# Swap by Swap: A Minibinder for a Sulfocyanin-Like Domain

The target is the sulfocyanin-like C-terminal domain-containing protein from Bacteria.

Target sequence: MRRPMRWTMRVRRGLLLAGTLLLGAVGARAQSAKSGKIDPTWLRADAASKTAEFKLVAGLTEANGGMNFNGFGRGGLVLTVPRGWNVVFHFKNEDPNLPHSVEVIADAEVIPVGPVPPAFEHATTGRIEQGFPTGQGTDVRFVPGKAGSFLIFCAVPGHGVAGMWIRLAVSDAVDKPALATAPER

Starting minibinder sequence: MKKLSKEEFKKKVKFFKEMVEIYDDLINGLKEAGEKEAAESVKKEAGEYLEKTHKEIIENWLLNK

Co-folded model of the target and the binder:
Amino acid sequence: MRRPMRWTMRVRRGLLLAGTLLLGAVGARAQSAKSGKIDPTWLRADAASKTAEFKLVAGLTEANGGMNFNGFGRGGLVLTVPRGWNVVFHFKNEDPNLPHSVEVIADAEVIPVGPVPPAFEHATTGRIEQGFPTGQGTDVRFVPGKAGSFLIFCAVPGHGVAGMWIRLAVSDAVDKPALATAPER
Amino acid sequence: MKKLSKEEFKKKVKFFKEMVEIYDDLINGLKEAGEKEAAESVKKEAGEYLEKTHKEIIENWLLNK
Repeated sequence: MRRPMRWTMRVRRGLLLAGTLLLGAVGARAQSAKSGKIDPTWLRADAASKTAEFKLVAGLTEANGGMNFNGFGRGGLVLTVPRGWNVVFHFKNEDPNLPHSVEVIADAEVIPVGPVPPAFEHATTGRIEQGFPTGQGTDVRFVPGKAGSFLIFCAVPGHGVAGMWIRLAVSDAVDKPALATAPER
Repeated sequence: MKKLSKEEFKKKVKFFKEMVEIYDDLINGLKEAGEKEAAESVKKEAGEYLEKTHKEIIENWLLNK
């Protein structure tokens, strides 16, 4: 491993910054509620076609270093859909700093570091490891054929571990989709 | 970026997560204290750090696939 002088200087600056941030973080430890507000326009539903369309915006706010969906992370937003409906995510990255992607996976206590097989066929963006740069996105279209609890996470390596994930509930007991907040995990 | 061992990679991802939490807490605390200019300055510095550090994580992930 080579350690150029510039890299050594950046590591030292990072440590000094971390020390400064730690002191500030201790002084500002009172963490405000991180739950944002649900915008009703994030969900459009059509019962005749059994279609649920969600706006999914990476880095909508600066929360969690931009690693949020619609301002939520760590399971703080729950998308509920009836099993077997057509689900569309209109994904866009608004994070000025990091690329992002989307993948739906089975619920797990440990969030994967990067991509794993999706829970449903087609339930991922392209560029899943590299992510989409700021201002770009794509539609994700899938049919959740199995009821249960799932995660929607950014599969760009490290982002899910850092809290960039929310929840998808696929239910036999509902007749229309919904958005709700939930306690962060 | 040089290839990291499994242990070094896990530590780098853990450190990335911890730094994100530290930056998030500091920025929010400064904003709650009314220190908008300081919060914006820290946000810009954090963005540069996160971009650089995350690029190293992606590069190492791809080398180990």

Every structure and every binding outcome described here was computed; nothing was measured.

## E45→F and K52→L

The first candidate carried two swaps in the binder's second helix, E45→F and K52→L, and was compared with the incumbent, at this point the starting design. It was predicted to bind far more weakly, and the model could not settle on a way to dock it. Neither E45 nor K52 had a lasting contact with the target beforehand, so the contacts don't explain the drop. The starting design remained the incumbent.

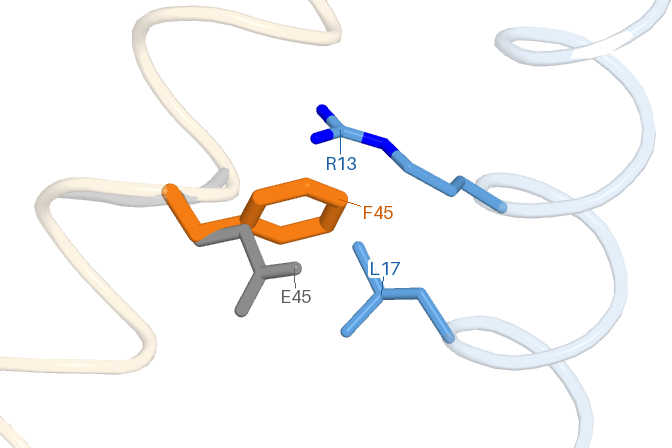
E45→F on the binder, laid onto the earlier design's pose near target residues R13 and L17, with the old side chain in gray, the new one in orange and the target's residues in blue. Dashes in these pictures mark polar contacts in a single prediction; a bond that most other predictions lack is treated as absent in the text.

## L4→I and E45→R

This candidate paired L4→I, in the loop at the binder's start, with E45→R in helix 2. It too was predicted to bind much more weakly than the incumbent, again without a dependable docked arrangement. L4 and E45 had both sat clear of the target. The first swap exchanged one greasy side chain for another of the same size, and the second reversed a charge, but no contact accounts for the result. Neither was kept.

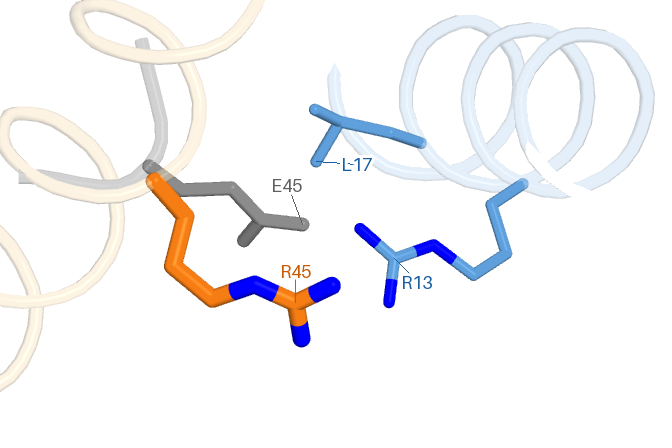
E45→R on the binder, laid onto the earlier design's pose, with target residues R13 and L17.

## F16→P, Y23→W and E45→D

Two swaps in helix 1, F16→P and Y23→W, were joined by E45→D in helix 2. The modelled binding was far weaker than the incumbent's, and the docked position was lost. Of the three original residues, only F16 had touched the target, its aromatic ring resting against M67 and A162. Proline is much smaller and tends to break helices, so it probably cost the binder both that contact and some of its shape. The other two swaps may have contributed. The incumbent was unchanged.

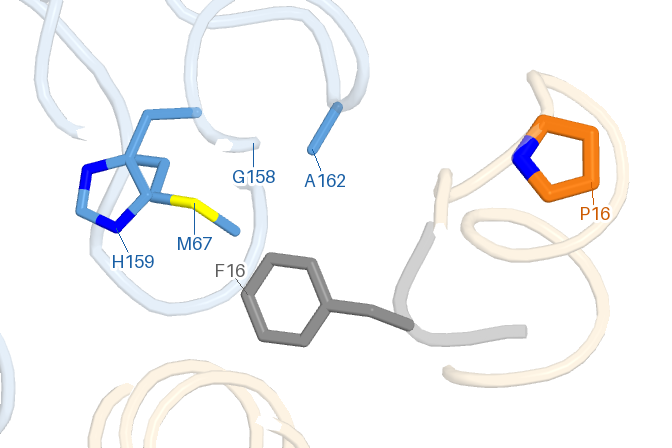
F16→P on the binder, laid onto the earlier design's pose, with target residues M67, G158, H159 and A162.

## K17→G, D24→E and E45→N

Here K17→G and D24→E altered helix 1, while E45→N altered helix 2. The candidate was predicted to bind more weakly than the incumbent, and it sat somewhat differently on the target. K17 had lain along the target's V161 and A162; glycine, with no side chain to offer, kept only a faint touch on A162, a likely part of the loss. At position 24, the longer glutamate still hydrogen-bonded to the backbone of the target's N64 and now met A63, but the aspartate's salt bridge with K34 was gone. Residue 45 stayed out of contact. None of these swaps went forward.

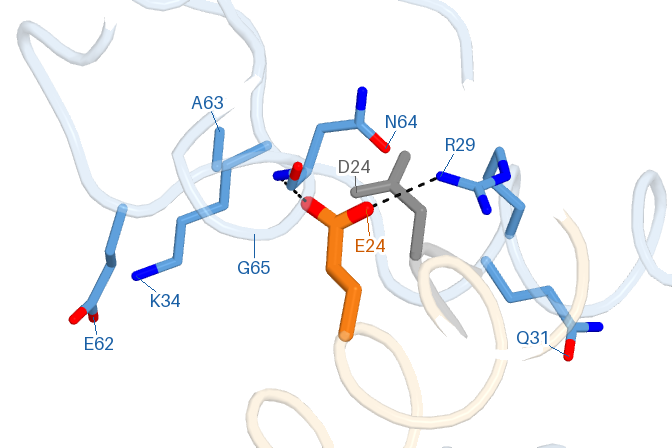
D24→E on the binder, with target residues R29, Q31, K34, E62, A63, N64 and G65.

## V13→P and Y23→A

Both swaps, V13→P and Y23→A, fell in helix 1. Predicted binding was much weaker than the incumbent's, with no reliable placement on the target. V13 had been nestled against the target's V161, one greasy side chain on another, whereas Y23 had made no lasting contact. Proline in the middle of a helix probably disturbed the surface that carried V13, although the pairing leaves Y23→A a possible contributor. The starting design stayed in place.

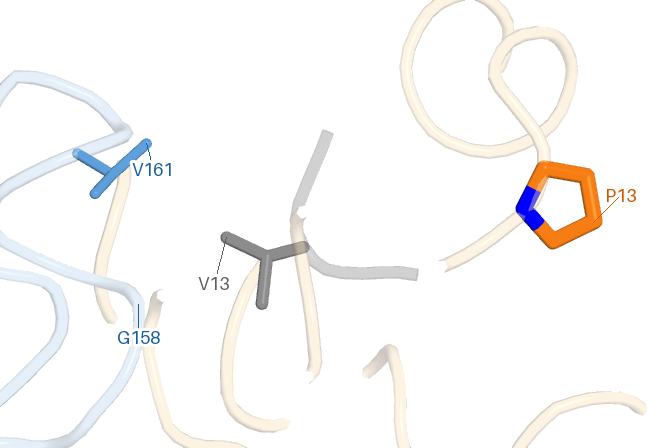
V13→P on the binder, laid onto the earlier design's pose, with target residues G158 and V161.

## Y23→L and E32→L

Position 23 changed again, this time as Y23→L, alongside E32→L near the end of helix 1. The candidate was predicted to bind about as tightly as the incumbent. Neither original residue held on to the target, and neither leucine did so, even though the binder shifted. With nothing gained or lost at these two positions, a level result is unsurprising. A tie did not displace the incumbent, so both swaps were set aside.

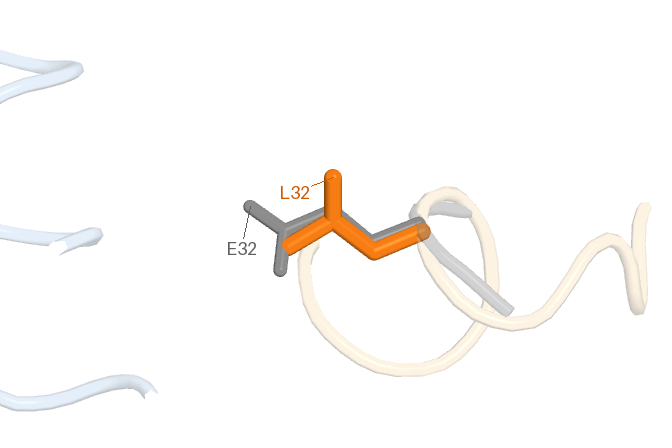
E32→L on the binder, with the old binder laid onto the new pose and no target residue close enough to be drawn.

## D24→L and E56→K

This candidate combined D24→L in helix 1 with E56→K in helix 2. It was predicted to bind far more weakly than the incumbent, and its docked position could not be trusted. D24 had formed a salt bridge with the target's K34, and its side chain had hydrogen-bonded to the backbone of N64. Leucine can do neither, which probably hurt. E56 had no lasting contact to lose, but its charge reversal cannot be ruled out as a cause. The incumbent held.

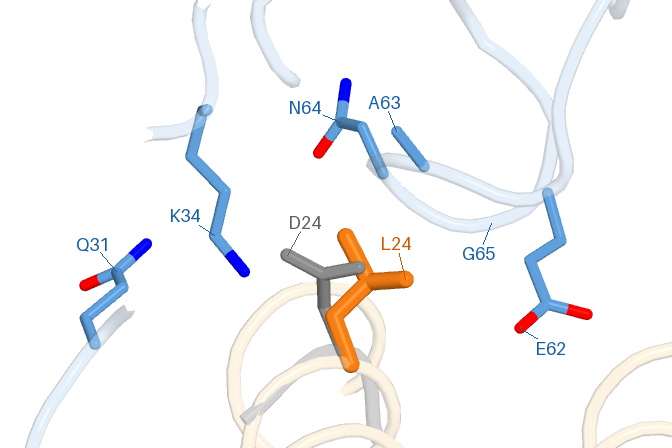
D24→L on the binder, laid onto the earlier design's pose, with target residues Q31, K34, E62, A63, N64 and G65.

## K3→E and V20→Y

K3→E changed the opening loop, and V20→Y changed helix 1. Against the incumbent, the predicted binding was much weaker and the docking uncertain. K3 had been free of the target, while V20 had fitted against N64 and M67. Tyrosine is far bulkier than valine and may have been too large for that spot, though the two swaps were never separated. Neither was carried forward.

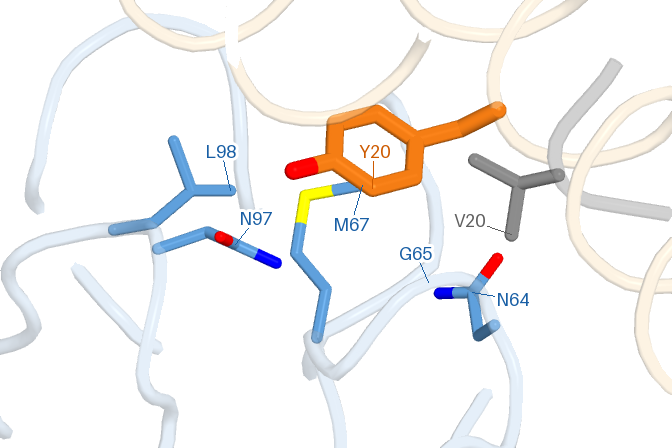
V20→Y on the binder, with target residues N64, G65, M67, N97 and L98.

## E32→H, E51→D and K52→N

One swap in helix 1, E32→H, came with two in helix 2, E51→D and K52→N. The candidate was predicted to bind more weakly than the incumbent. E51 had rested against the target's N97; aspartate keeps the charge on a shorter side chain, and it only grazed N97 and L98. That lost reach may be part of the answer. Positions 32 and 52 made no lasting contact before or after. In the shifted pose, the binder's W61 and L62 both moved against the target's E129, without rescuing the prediction. The incumbent stayed.

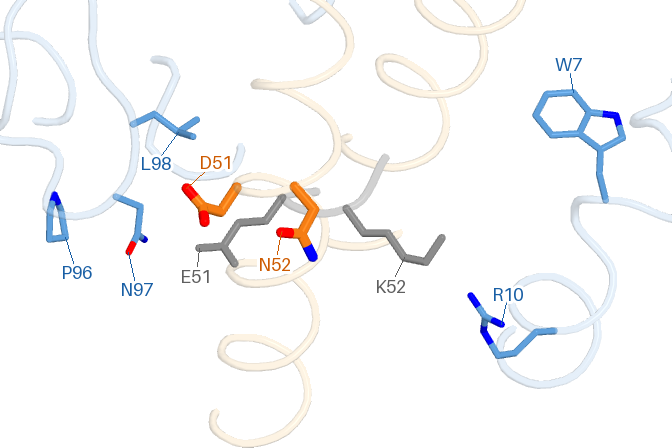
E51→D and K52→N on the binder, with target residues W7, R10, P96, N97 and L98.

## Y23→F, K31→E and E45→Y

The swaps here were Y23→F and K31→E in helix 1 and E45→Y in helix 2. Predicted binding fell far below the incumbent's, and the binder docked in a different way altogether. In that new arrangement F23 met the target's V113 and P157, while Y45 met V110 and V161. K31, however, had held a salt bridge with the target's E62, and glutamate at that position touched nothing. Placing a negative charge near another negative charge probably favored the move away. All three swaps were dropped.

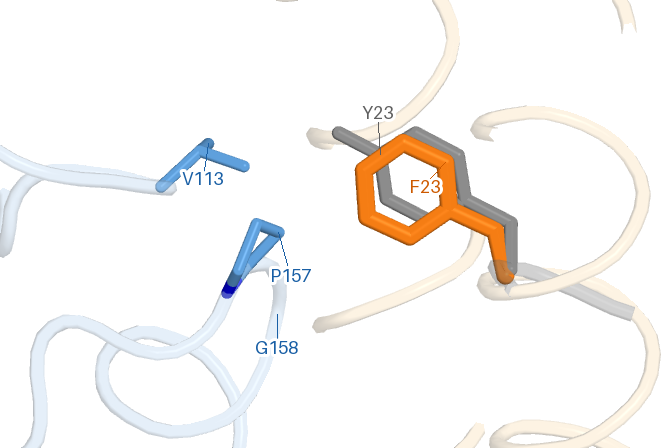
Y23→F on the binder, with the old binder laid onto the new pose and target residues V113, P157 and G158.

## K17→F and Y23→W

Both of these swaps, K17→F and Y23→W, lay in helix 1. The candidate was predicted to bind more weakly than the incumbent. Yet F17 covered the same two target residues as the lysine had, V161 and A162, and the binder's E51 even gained a hydrogen bond to N97. Position 23 remained out of contact. The listed contacts therefore do not explain the loss, and the starting design continued as the incumbent.

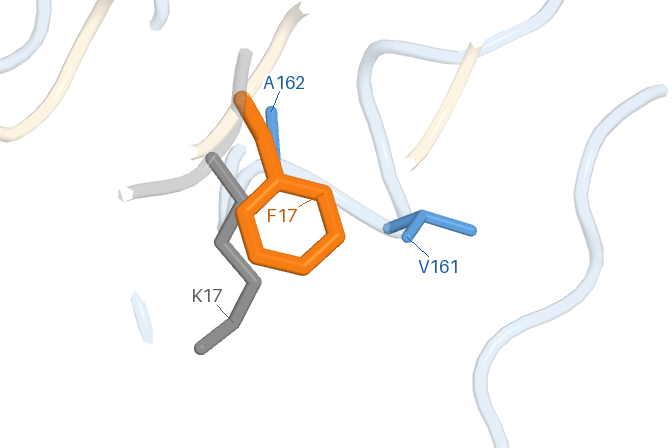
K17→F on the binder, with target residues V161 and A162.

## Y23→A, H54→Y and E56→Y

Y23→A in helix 1 was tried with H54→Y and E56→Y in helix 2. This candidate was predicted to bind much more weakly than the incumbent, with no dependable docked position. H54 had been busy: it lay against the target's L98 and H159, and its side chain hydrogen-bonded both to H159 and to the backbone of P157. Tyrosine is larger and may not have fitted the same space. Y23 and E56 had no lasting contacts, but their part in the loss is unknown. Nothing was kept.

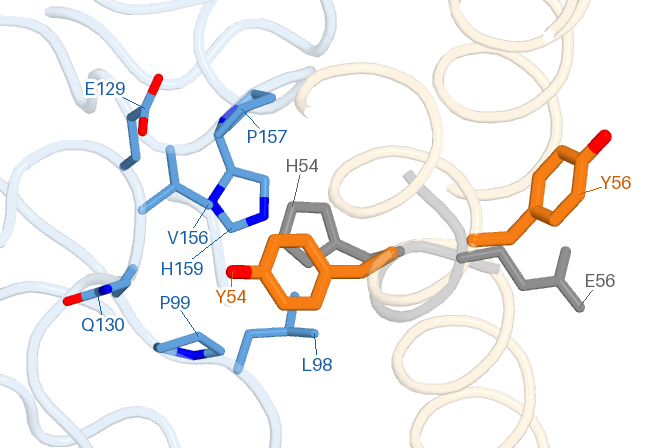
H54→Y and E56→Y on the binder, with target residues L98, P99, E129, Q130, V156, P157 and H159.

## L50→K and I58→T

Two greasy residues of helix 2 became polar in this candidate, through L50→K and I58→T. It was predicted to bind more tightly than the incumbent, and it became the new incumbent with both swaps. L50 had only brushed the target's G65 and L98. K50 lay against N97 and L98, and its side chain hydrogen-bonded to the backbone of G65, a polar partner leucine could not have used. That gain is a plausible reason for the predicted improvement.

Other contacts moved as the pose shifted. I58 had sat against V156, while T58 merely skimmed E129, V156 and P157. The binder's E51 gained a hydrogen bond to N97, V20 let go of N64, and H54 lost its hydrogen bond to H159. Because the swaps arrived together, neither can claim the credit alone.

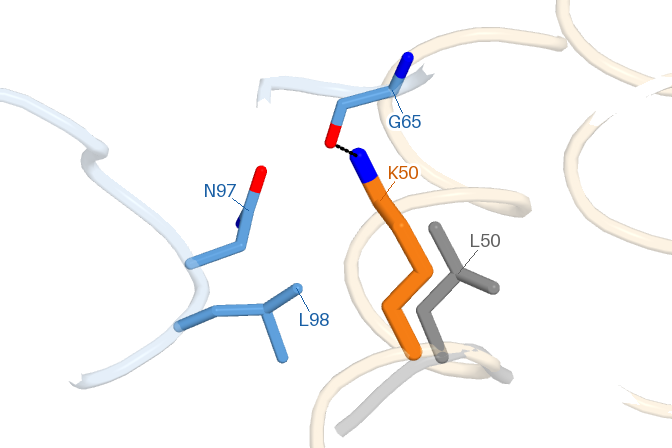
L50→K on the binder, with the old binder laid onto the new pose and target residues G65, N97 and L98.

## K12→L, K31→R and N60→Q

Built on the design with K50 and T58, this candidate added K12→L and K31→R in helix 1 and N60→Q in helix 2. It was predicted to bind more tightly than that incumbent and replaced it, so all three swaps were carried forward. R31 kept the salt bridge with the target's E62 that lysine had made, as its matching positive charge allowed. Residues 12 and 60 had no lasting contact before or after. The pose shifted, but the contacts don't show where the predicted gain came from.

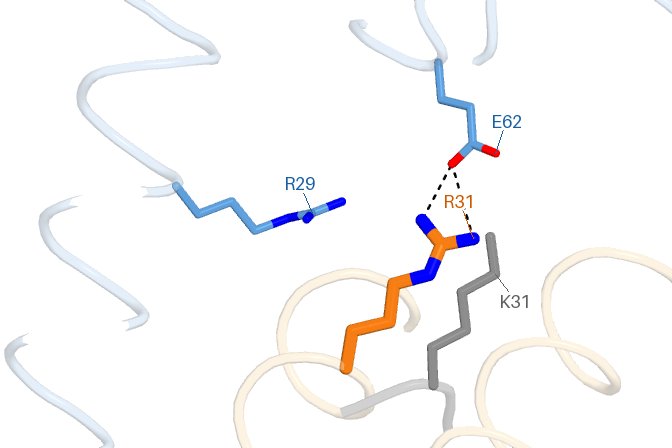
K31→R on the binder, with target residues R29 and E62.

## D24→T and E51→Q

Starting from the updated incumbent, this candidate carried D24→T in helix 1 and E51→Q in helix 2. Its predicted binding was about the same. D24's side chain had hydrogen-bonded to the backbone of the target's N64 and G65; T24 kept only the G65 bond. Q51 stayed against N97 but hydrogen-bonded to its backbone, where glutamate had been bonded to N97 itself. The binder's F16 also picked up H159 and A162. Polar replacements that still hydrogen-bond may explain the level outcome. Neither swap was adopted.

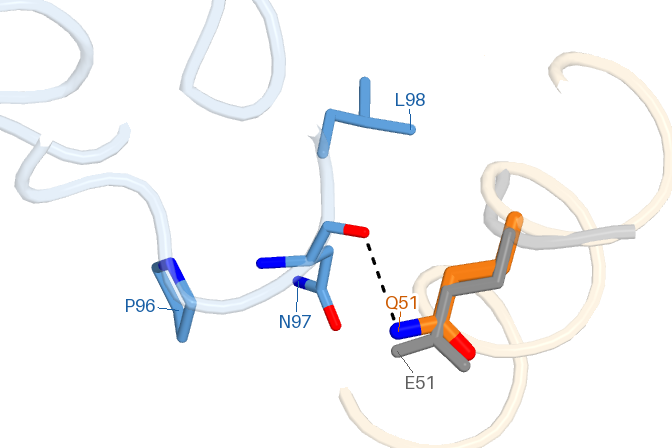
E51→Q on the binder, with the old binder laid onto the new pose and target residues P96, N97 and L98.

## E32→T, K50→Y and L62→F

E32→T in helix 1 was combined with K50→Y and L62→F in helix 2. The candidate was predicted to bind with much the same strength as the incumbent. Y50 rested on the target's G65 and L98 but gave up the lysine's contact with N97 and its hydrogen bond to the G65 backbone. F62 settled against E129, which L62 had only grazed along with Q130, and T32 traded a light touch on R29 for contact with A28. Elsewhere, F16 reached A162, V20 reached N64, and H54 hydrogen-bonded to H159. These gains may have offset the losses, and the incumbent stood.

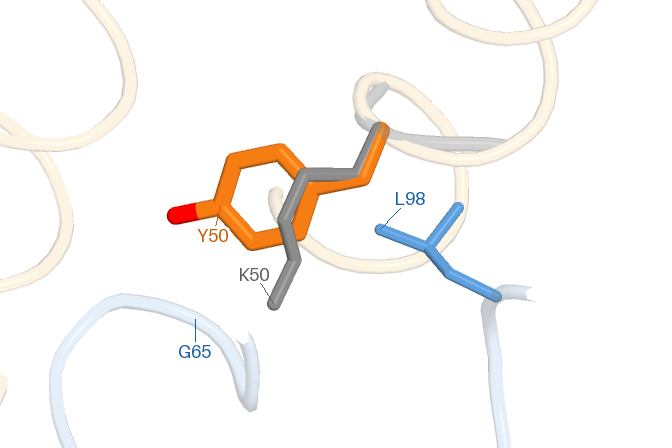
K50→Y on the binder, with the old binder laid onto the new pose and target residues G65 and L98.

## D24→T, K36→Y and L62→Q

D24→T appeared again, now with K36→Y and L62→Q, both in helix 2. Predicted binding was once more about equal to the incumbent's. As before, T24 kept its hydrogen bond to the backbone of G65 and lost the one to N64. Q62 gained a hydrogen bond to the target's E129, while the binder's W61 no longer lay against that residue. Position 36 stayed out of contact. F16 gained H159 and A162, and H54 gained a hydrogen bond to H159. Gains and losses seem to have balanced, and the swaps were not kept.

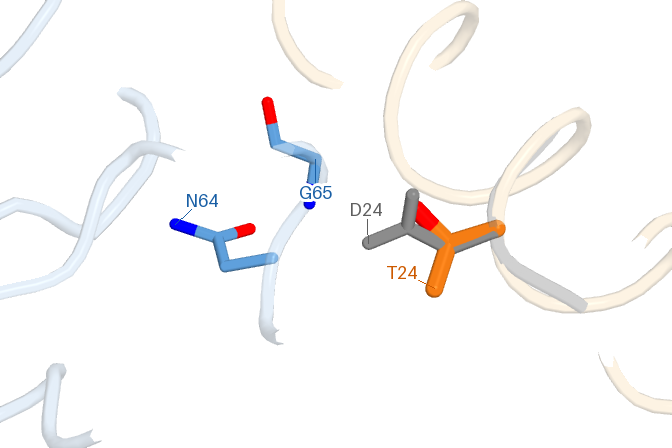
D24→T on the binder, with the old binder laid onto the new pose and target residues N64 and G65.

## The best design

The strongest predicted binder was the incumbent carrying K12→L, K31→R, L50→K, I58→T and N60→Q. It was predicted to bind more tightly than the starting design.

Final minibinder sequence: MKKLSKEEFKKLVKFFKEMVEIYDDLINGLREAGEKEAAESVKKEAGEYKEKTHKEITEQWLLNK

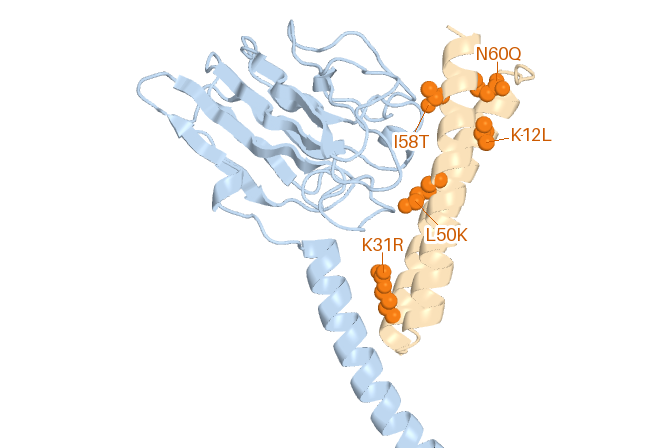
The whole final complex, with the target in pale blue, the binder in pale orange and the side chains that differ from the start as orange spheres.

## What this target wants from a binder

The predictions favor a greasy strip on helix 1, where the binder's F9, V13, F16 and V20 meet the target's V113, V161 and M67. Proline at 13 or 16 and tyrosine at 20 all appeared in candidates predicted to bind much more weakly, so helix-friendly side chains of the original size look safest. K17 belongs to the same face, and both glycine and phenylalanine there came with weaker predictions.

Around that strip, charge matters. The target's E62 favors a positive partner at binder positions 31 and 43. Lysine and arginine both served at 31, whereas glutamate came with a large predicted loss; K43 was never swapped. The target's E129 is met by W61 and K65, also never swapped, so their importance is inferred from contacts alone.

Near the target's N64, G65 and N97, the predictions favor polar side chains that can hydrogen-bond. Threonine matched aspartate at 24, while leucine there accompanied a large predicted loss. Glutamine matched glutamate at 51, but the shorter aspartate came with a weaker prediction. Lysine at 50 arrived with a predicted improvement, though tyrosine did about as well. H54 is best left alone, since its one replacement, tyrosine, fared badly in company.

Some doubt remains, because every candidate combined swaps. Position 45 touched nothing in the starting design, yet all five of its replacements appeared in candidates predicted to bind more weakly, and the contacts don't say why. The cautious course is to keep it, protect the greasy strip and the charge pairs, and test promising swaps one at a time.